Side-chain swaps in a nanobody designed against a LuxR family regulator

The target was a two-component transcriptional regulator of the LuxR family, from Bacteroidota.

Target sequence: MKRIIIADDHSFIRLGIIQILKDEYPTVEITEVGDGESLIKTVIQQDFDLVITDLEMPGRSGLDALVQIKLIKPSLPVLVLSIYTEELYAVRVLKAGASG

Starting nanobody, numbered sequentially along the chain: QVQLVETGGGLVQAGGSLRLSCAASGNVSHIVAMGWYRQAPGKQRELVAAILPNGLTKYADSVQGRFTISRDNAKNAVYLQMNSLTPEDTAVYFCNAYQLLLGAPIPLVEYWGQGTQVTVSS

Predicted structure:
């Protein structure tokens, strides 16, 4: 795991996620983008090992960005951030071939 | 799974102080944020304070300068020091945590404590 792109508009929890990823993968390069259009543009221009995206972003939605990324790089894993309660786990996995 | 246990609530006079504690237990790996929310009667639950593992904090405007959140990473615990309390601070205070599950189908899980009552009398 060398290169991760994270798309989320300005969230306190995102900063915590980034810190955990850097602790777990000390040599990881993390690219942050704030909207779906920037996510798509950056994924076209660079190679990543993982996309982490929120569905609620300004401009182009995270769902629309996910569809475009799958058309461009169908093998690129995409992890959708979704908050679940401890009583019920519901997974919204929107990509094929996700490594678990 | 993570269990959160709050302590330190109670009755206090206006102008007084309380310290809340929340301990996380169970599978506590990769907790990406912990914090406190509160819910007064007839109101929605609102953020009070949150803290990241690196110590970065966030506060609601209504408590800025009066409340201080802190943490002990070794104990997976967070604390809320509440000073200069007013009757408007009366609420049930809930501890909350977010856990990142790398490689799992559920990547971000939210946990809540049972809540602790804080009552500020005039």
């Amino acid at each position: 795991m060398k290169r991760i792109i994270i798309a989320d508009d300005h969230s306190f929890i995102r900063l915590g996620i980034i810190q955990i990823l850097k602790d777990e993968y000390p040599t990881v390069e993390i690219t942050e983008v704030g909207d779906g259009e920037s996510l798509i543009k950056t994924v076209i221009q660079q190679d990543f090992d993982l996309v982490i995206t929120d569905l609620e972003m300004p401009g182009r939605s995270g769902l629309d960005a996910l569809v475009q990324i799958k058309l461009i790089k169908p093998s690129l894993p995409v992890l959708v951030l979704s908050i679940y309660t401890e009583e019920l786990y519901a997974v919204r996995v929107l990509k094929a071939g996700a490594s678990g | 799974q993570v269990q959160l246990v709050e302590t330190g609530g109670g009755l206090v006079q206006a102008g007084g102080s309380l310290r809340l504690s929340c301990a996380a237990s169970g599978n506590v790996s990769h907790i990406v944020a912990m914090g406190w929310y509160r819910q007064a009667p007839g109101k929605q639950r609102e953020l009070v304070a949150a803290i990241l593992p690196n110590g970065l904090t966030k506060y609601a405007d209504s408590v800025q300068g009066r409340f201080t959140i802190s943490r002990d990473n070794a104990k997976n615990a967070v604390y809320l020091q509440m000073n200069s309390l007013t009757p408007e601070d009366t609420a049930v205070y809930f501890c909350n945590a977010y856990q990142l599950l790398l490689g799992a189908p559920i990547p971000l899980v939210e946990y809540w404590g049972q809540g602790t009552q804080v009552t500020v009398s005039s």

All structures, and all verdicts on whether binding rose, fell or held, were computed rather than measured.

(1) The first mutant carried A33Q in CDR1, where Ala33 had no steady contact with the target. The swap was expected to enhance affinity, and the mutant became the incumbent, the design on which further swaps were made. Gln33 lay against target Phe12 and Ile13, and binder Pro53 gained contact with target Ile20. The longer side chain probably spanned a gap that a methyl group could not.

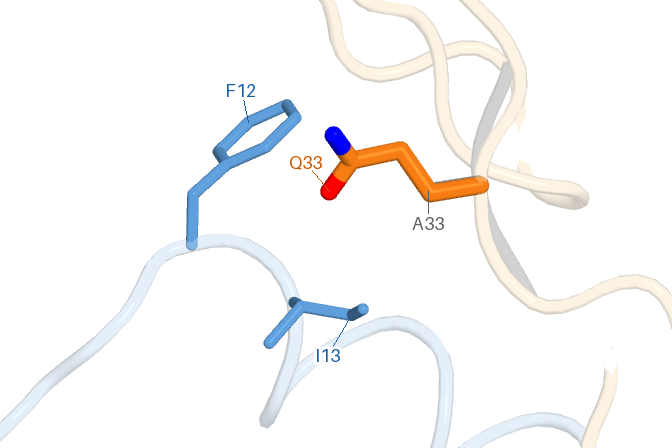
A33Q beside target Phe12 and Ile13, with the old side chain gray, the new one orange and target residues blue. In every panel, a dashed line is a polar contact in that particular model; the text goes by what most predictions agree on, which may be fewer bonds.

(2) I106M and P107Y altered CDR3, where Ile106 touched target Tyr84 and Pro107 touched target Leu79, Val80 and Leu81. Predicted binding was essentially unchanged, and the incumbent stayed. Met106 met target Leu21, Tyr25 and Leu50, while Tyr107 met target Val91 and Val93. These gains may have been offset nearby, since binder Leu108 left target Ile13 and Ile83, and binder Glu110 lost its backbone hydrogen bond to target Glu86.

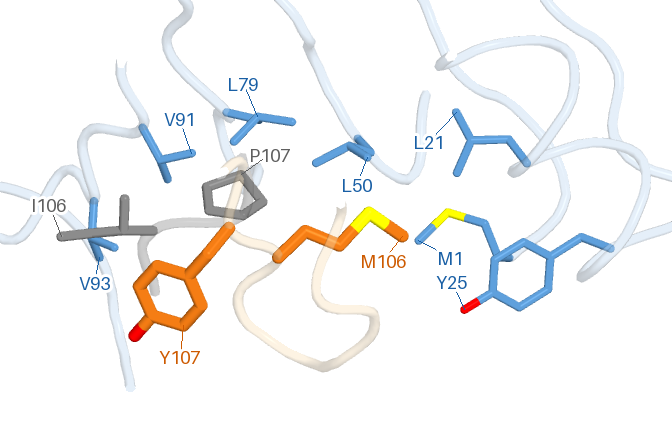
I106M and P107Y near target Leu21, Tyr25, Leu50, Val91 and Val93, with the old binder superposed on the new pose.

(3) M34V replaced a CDR1 methionine that had no lasting contact with the target. It was predicted to be tolerated but was not adopted. Val34 likewise stayed off the target, which may explain the neutral result, although some CDR3 contacts were rearranged.

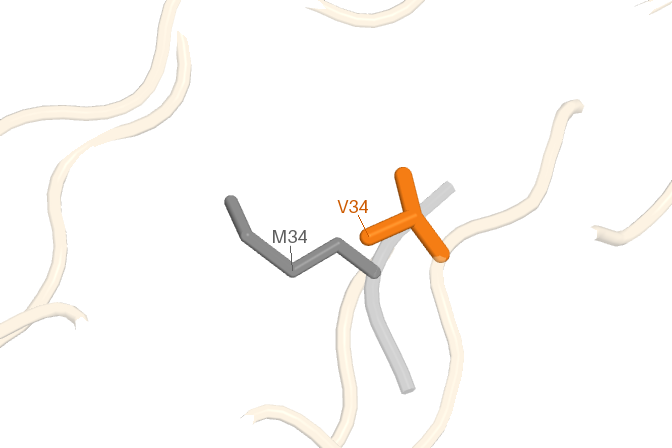
M34V, with no target residue near enough to be drawn.

(4) V32Y was paired with L108I. In CDR1, Val32 had nestled among target Ile13, Gly16, Ile17 and Ile20; in CDR3, Leu108 had touched target Ile13 and Ile83 and shared a backbone hydrogen bond with target Tyr84. The mutant scored far below the incumbent and could not be placed reliably on the target. Tyrosine may have been too large for the space over target Gly16, but neither swap was tested alone.

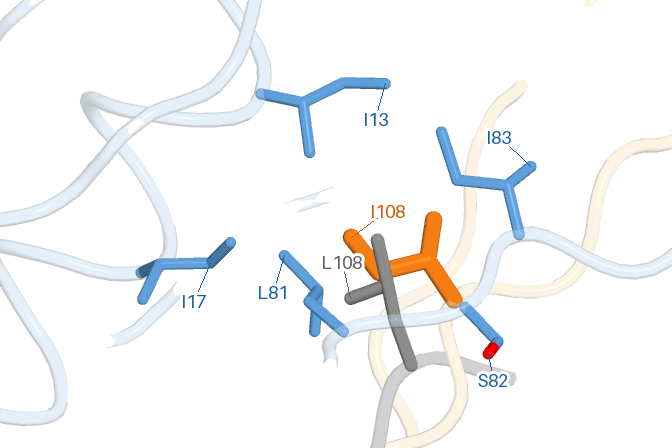
L108I with target Ile13, Ile17, Leu81, Ser82 and Ile83.

(5) A50M lengthened a CDR2 residue resting on target Phe12. The mutant scored about level with the incumbent and was set aside. Met50 found no partner beyond the same ring, and CDR3 lost contacts with target Ile13, Tyr84 and Glu86. The extra bulk apparently fitted without offering a net gain.

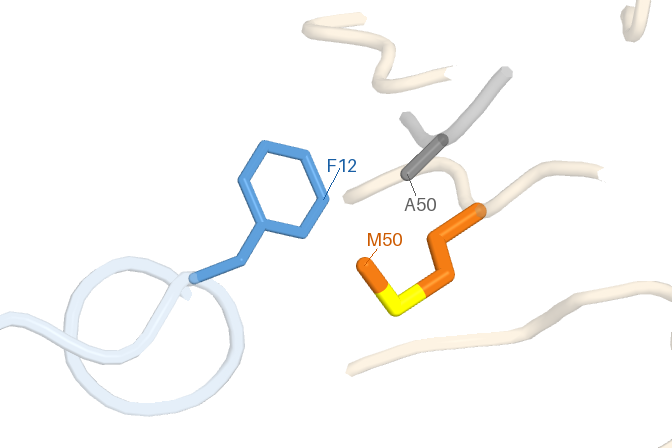
A50M next to target Phe12.

(6) L52P, Y98N and P107A were made together. Leu52 of CDR2 had covered target Phe12, Leu15 and Gly16; in CDR3, Tyr98 had touched target Ile13 and Ile83, and Pro107 the target stretch from Leu79 to Leu81. Predicted binding was reduced, and none was kept. Pro52 retained only Phe12, Asn98 retained only Ile13, and Ala107 lay on target Tyr89. Lost nonpolar packing plausibly outweighed contacts gained elsewhere, though no single swap could be blamed.

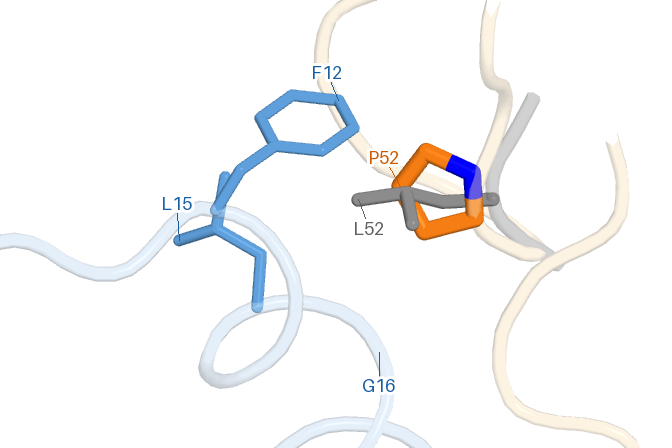
L52P with target Phe12, Leu15 and Gly16.

(7) P107E and E110Q moved a negative charge along CDR3. Pro107 had lain on target Leu79, Val80 and Leu81, while Glu110 had touched target Ile83 and made backbone hydrogen bonds with target Tyr84 and Glu86. The pair was predicted to be advantageous and was carried forward. The nanobody shifted, leaving Glu107 just grazing target Leu79 and Val93, and Gln110 grazing target Tyr89. Binder Pro105 reached target Val93, binder Leu108 traded target Ile13 and Ile83 for Val91, and binder Ile106 left target Tyr84. These contacts did not readily explain the gain.

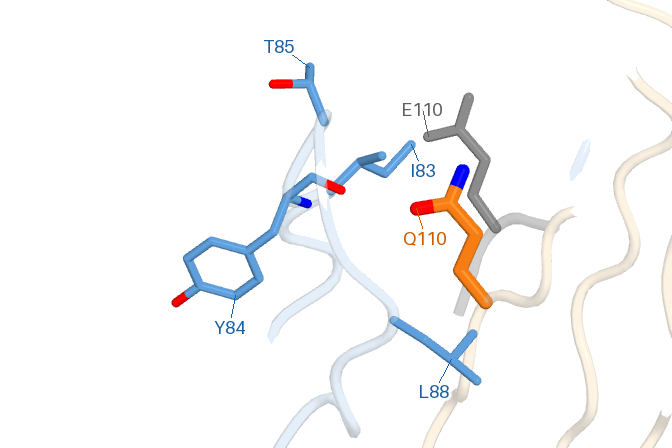
E110Q near target Ile83, Tyr84, Thr85 and Leu88.

(8) V28I changed a CDR1 residue with no regular target partner, and P105K a CDR3 residue lying on target Val93. The swaps were expected neither to help nor to hurt, so the incumbent remained. Neither new side chain engaged the target steadily. Binder Asn54 gained packing and a backbone hydrogen bond with target Gln19, perhaps balancing the contacts lost with target Val91 and Val93.

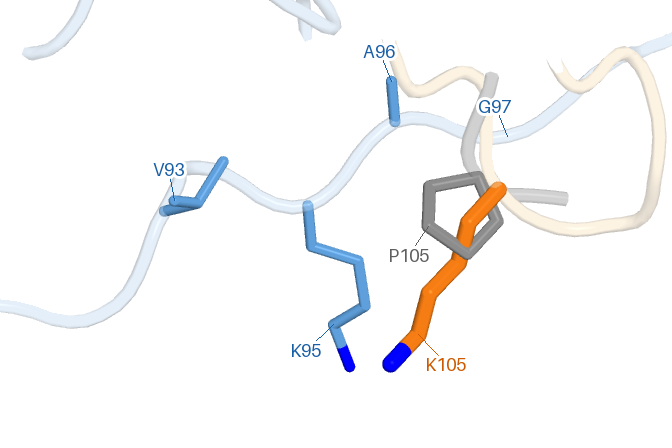
P105K near target Val93, Lys95, Ala96 and Gly97.

(9) S29R, P53I and Y98I placed a swap in each CDR. Ser29 had no steady partner, Pro53 touched target Ile20, and Tyr98 touched target Ile13. This mutant scored above the incumbent and replaced it. Ile53 spread over target Gly16, Gln19 and Ile20, Ile98 kept Ile13, and Arg29 stayed unengaged. Binder Leu108 gained target Ile17, while binder Gln33, Leu100 and Pro105 lost some packing. Broader coverage of the target helix by Ile53 was a plausible cause, although its contribution was not isolated.

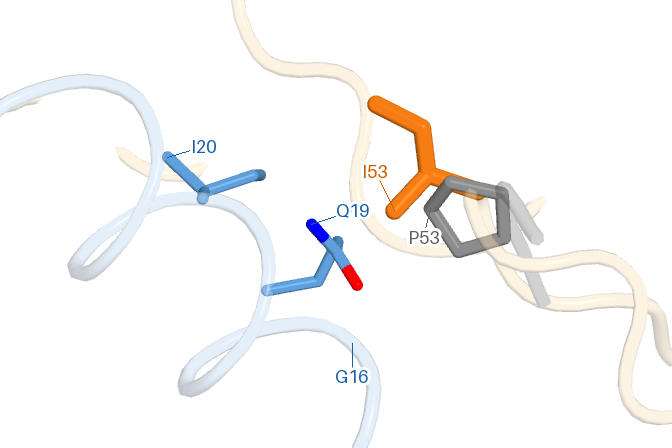
P53I with target Gly16, Gln19 and Ile20.

(10) T57I altered a CDR2 threonine that only brushed target Phe12. Predicted binding stayed much the same, and the swap was not retained. Ile57 was equally peripheral, although binder Leu108 picked up target Val91. A more hydrophobic side chain presumably gained little where it hardly reached the target.

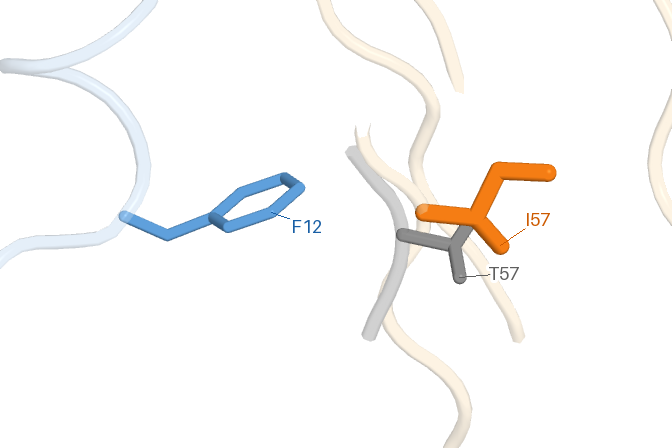
T57I near target Phe12.

(11) L52Q and L108F replaced two binder leucines, the first on target Phe12, Leu15 and Gly16, the second on target Ile13, Ile17 and Leu79. The pair was predicted to be severely damaging and was discarded. In an altered pose, Gln52 hydrogen-bonded to the target backbone at Phe12 and Gly16 and touched Phe12 and Ile13. Phe108 met target Ile17, Leu79 and Leu81, and binder Ile106 lost target Leu50. The new hydrogen bonds apparently could not make up for disturbed nonpolar packing at one or both sites.

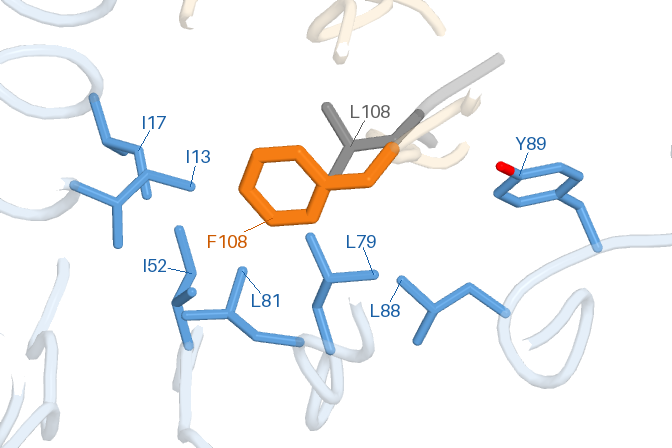
L108F among target Ile13, Ile17, Leu79 and Leu81.

(12) V32I, Q33F and K58A were combined. Val32 had sat among target Ile13, Gly16, Ile17 and Ile20, while Gln33 and CDR2 Lys58 both leaned on target Phe12. The swaps were expected to reduce affinity greatly and were dropped. Ile32 and Phe33 kept the same partners, but the nanobody moved: Ala58 lay by target Lys95, binder Leu47 met target Val91, and binder Leu52 left target Leu15. Crowding in CDR1 or loss of the lysine's long aliphatic stem could have been responsible.

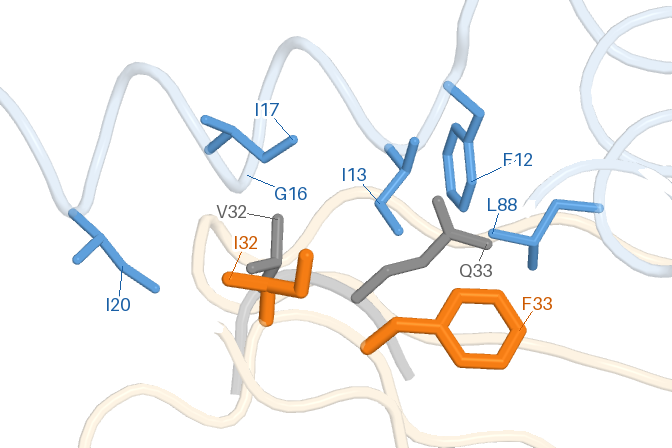
V32I and Q33F with target Phe12, Ile13, Gly16, Ile17 and Ile20.

(13) L100N and I106V changed CDR3 residues that touched target Ile20 and Leu50, respectively. Predicted binding was sharply reduced, and the incumbent stood. No dependable pose emerged. A polar amide on a hydrophobic surface and a shortened side chain at binder position 106 were both possible causes.

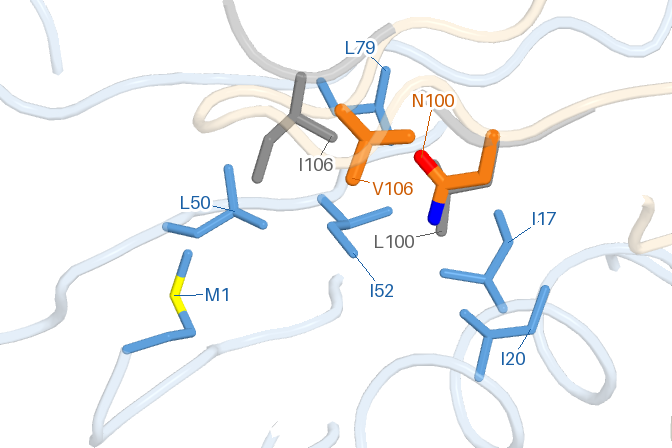
L100N and I106V superposed on the incumbent's pose, near target Ile17, Ile20, Leu50 and Leu79.

(14) I106L exchanged the CDR3 isoleucine on target Leu50 for its isomer. The swap was expected to hurt and was rejected. Leu106 still touched Leu50, and binder Pro105 gained target Lys95, so the contacts left the loss unexplained. Exact shape may have mattered, although methionine had been tolerated here alongside P107Y in an earlier incumbent.

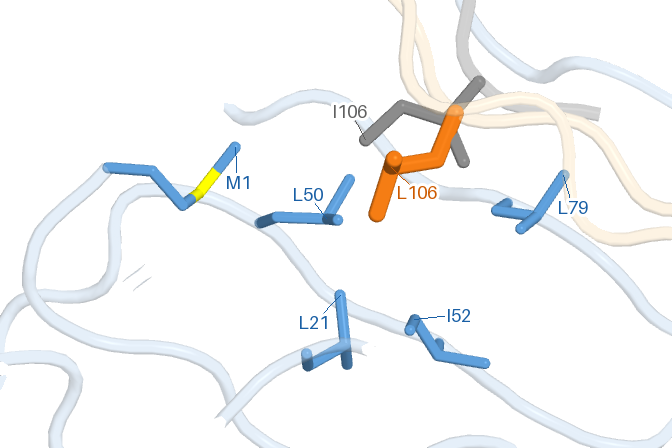
I106L near target Met1, Leu21, Leu50, Ile52 and Leu79.

(15) I51P and L56T in CDR2 were joined by P105T in CDR3. Leu56 had rested on target Phe12, which Ile51 only skimmed, and Pro105 had marginal contact with target Gly97. The mutant scored far below the incumbent, and its position on the target was uncertain. Proline, which lacks a backbone amide hydrogen, may have distorted the strand leading into CDR2, but the other swaps could also have contributed.

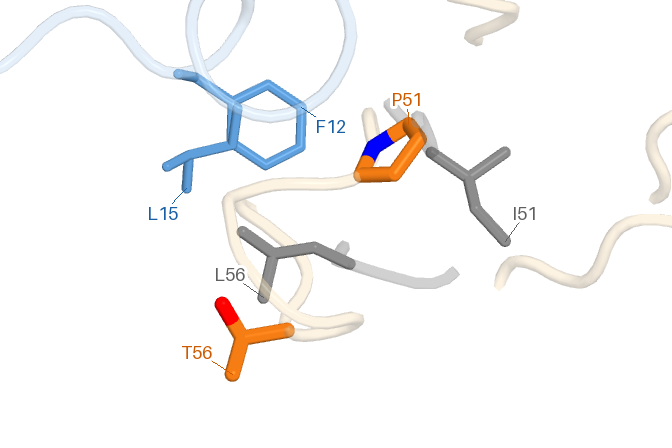
I51P and L56T overlaid on the incumbent's pose, beside target Phe12 and Leu15.

(16) K58M accompanied L108W. Lys58 had flanked target Phe12, and Leu108 had fitted against target Ile13, Ile17 and Leu79. Together the swaps were expected to hurt badly, and neither was kept. Met58 preserved the Phe12 contact, whereas Trp108 gave up the leucine's partners, touching target Ser82 and hydrogen-bonding to the backbone of target Val80. This suggested, without proving, that the indole was too large for the leucine's site.

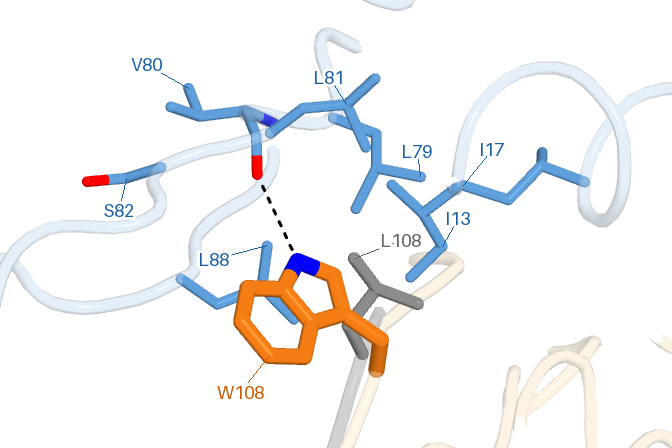
L108W with target Ile13, Ile17, Leu79, Val80 and Ser82.

(17) L52K alone replaced the CDR2 leucine covering target Phe12, Leu15 and Gly16. It was predicted to be highly damaging and was not adopted. The nanobody had no credible placement on the target. Burying a charge on this nonpolar patch was probably costly, and a need for leucine's hydrophobic bulk would also fit the mutants containing Pro52 or Gln52.

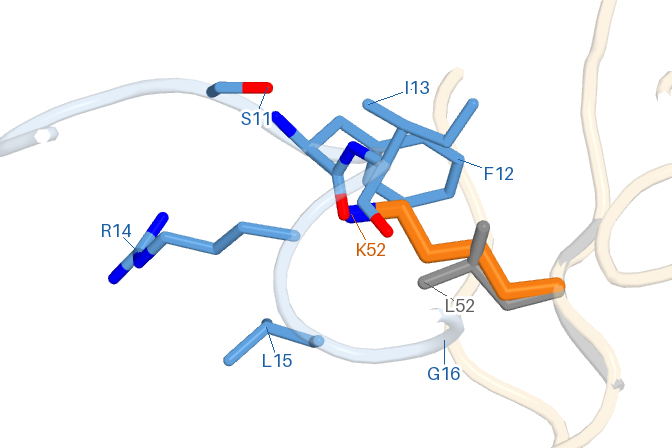
L52K laid over the incumbent's pose, beside target residues Ser11 to Gly16.

(18) L56P and L100F replaced the binder leucines on target Phe12 and Ile20, respectively. The pair was predicted to be tolerated, without displacing the incumbent. The pose changed, with Pro56 scarcely reaching Phe12, Phe100 spanning target Ile17, Ile20, Leu21 and Leu79, and binder Asn54 touching target Gln19. Wider packing by the aromatic ring may have compensated for the loss at Phe12.

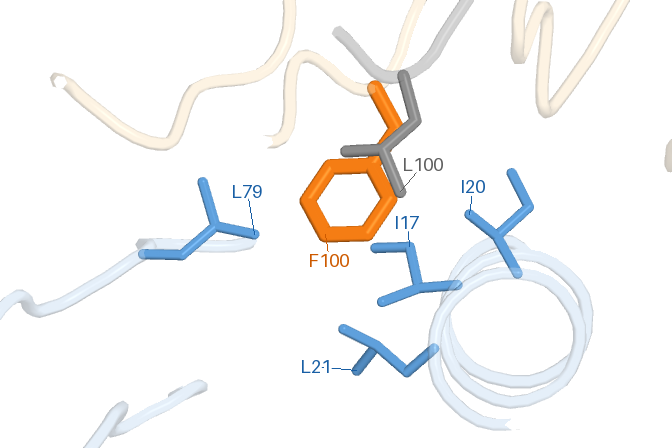
L100F among target Ile17, Ile20, Leu21 and Leu79.

The best design overall was mutant 9, which carried S29R, A33Q, P53I, Y98I, P107E and E110Q. It scored far above the starting nanobody, and its interface was predicted with moderate confidence.

Final sequence: QVQLVETGGGLVQAGGSLRLSCAASGNVRHIVQMGWYRQAPGKQRELVAAILINGLTKYADSVQGRFTISRDNAKNAVYLQMNSLTPEDTAVYFCNAIQLLLGAPIELVQYWGQGTQVTVSS

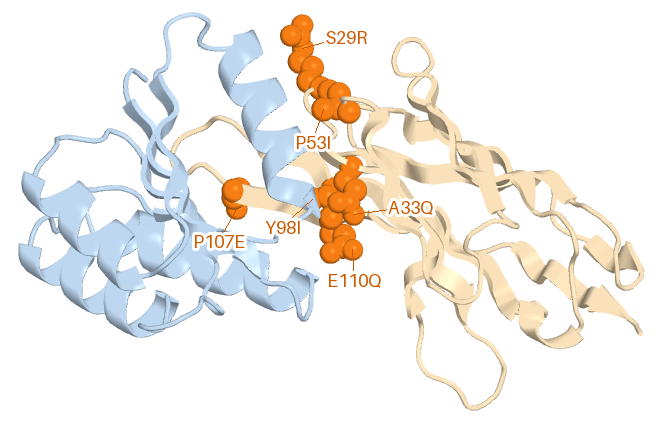
The final complex, with the target pale blue, the binder pale orange and side chains that differ from the start as orange spheres.

The predictions favored close, largely nonpolar coverage of the target helix around Phe12 to Ile20. Binder Gln33, Ala50, Leu52, Leu56 and Lys58 surrounded target Phe12; binder Val32, Leu52 and Ile53 covered target Gly16; and binder Ile98, Leu100 and Leu108 lay along target Ile13, Ile17 and Ile20. Beside the helix, binder Ile106 and Leu108 reached target Leu50 and Leu79. Hydrogen bonds from binder His30 to target Glu24 and from framework Trp112 to target Glu86 were modelled but never probed by a swap.

On the binder, single swaps favored glutamine over alanine at 33, leucine over lysine at 52, and isoleucine over leucine at 106. Combined swaps pointed, less firmly, to a compact valine at 32, isoleucine at 53, a sizeable hydrophobic residue at 100, leucine at 108, and Glu107 with Gln110. The predictions disfavored charge at 52, along with mutants bearing amides at 52 or 100, proline at 51 or 52, or aromatic rings at 32, 33 or 108.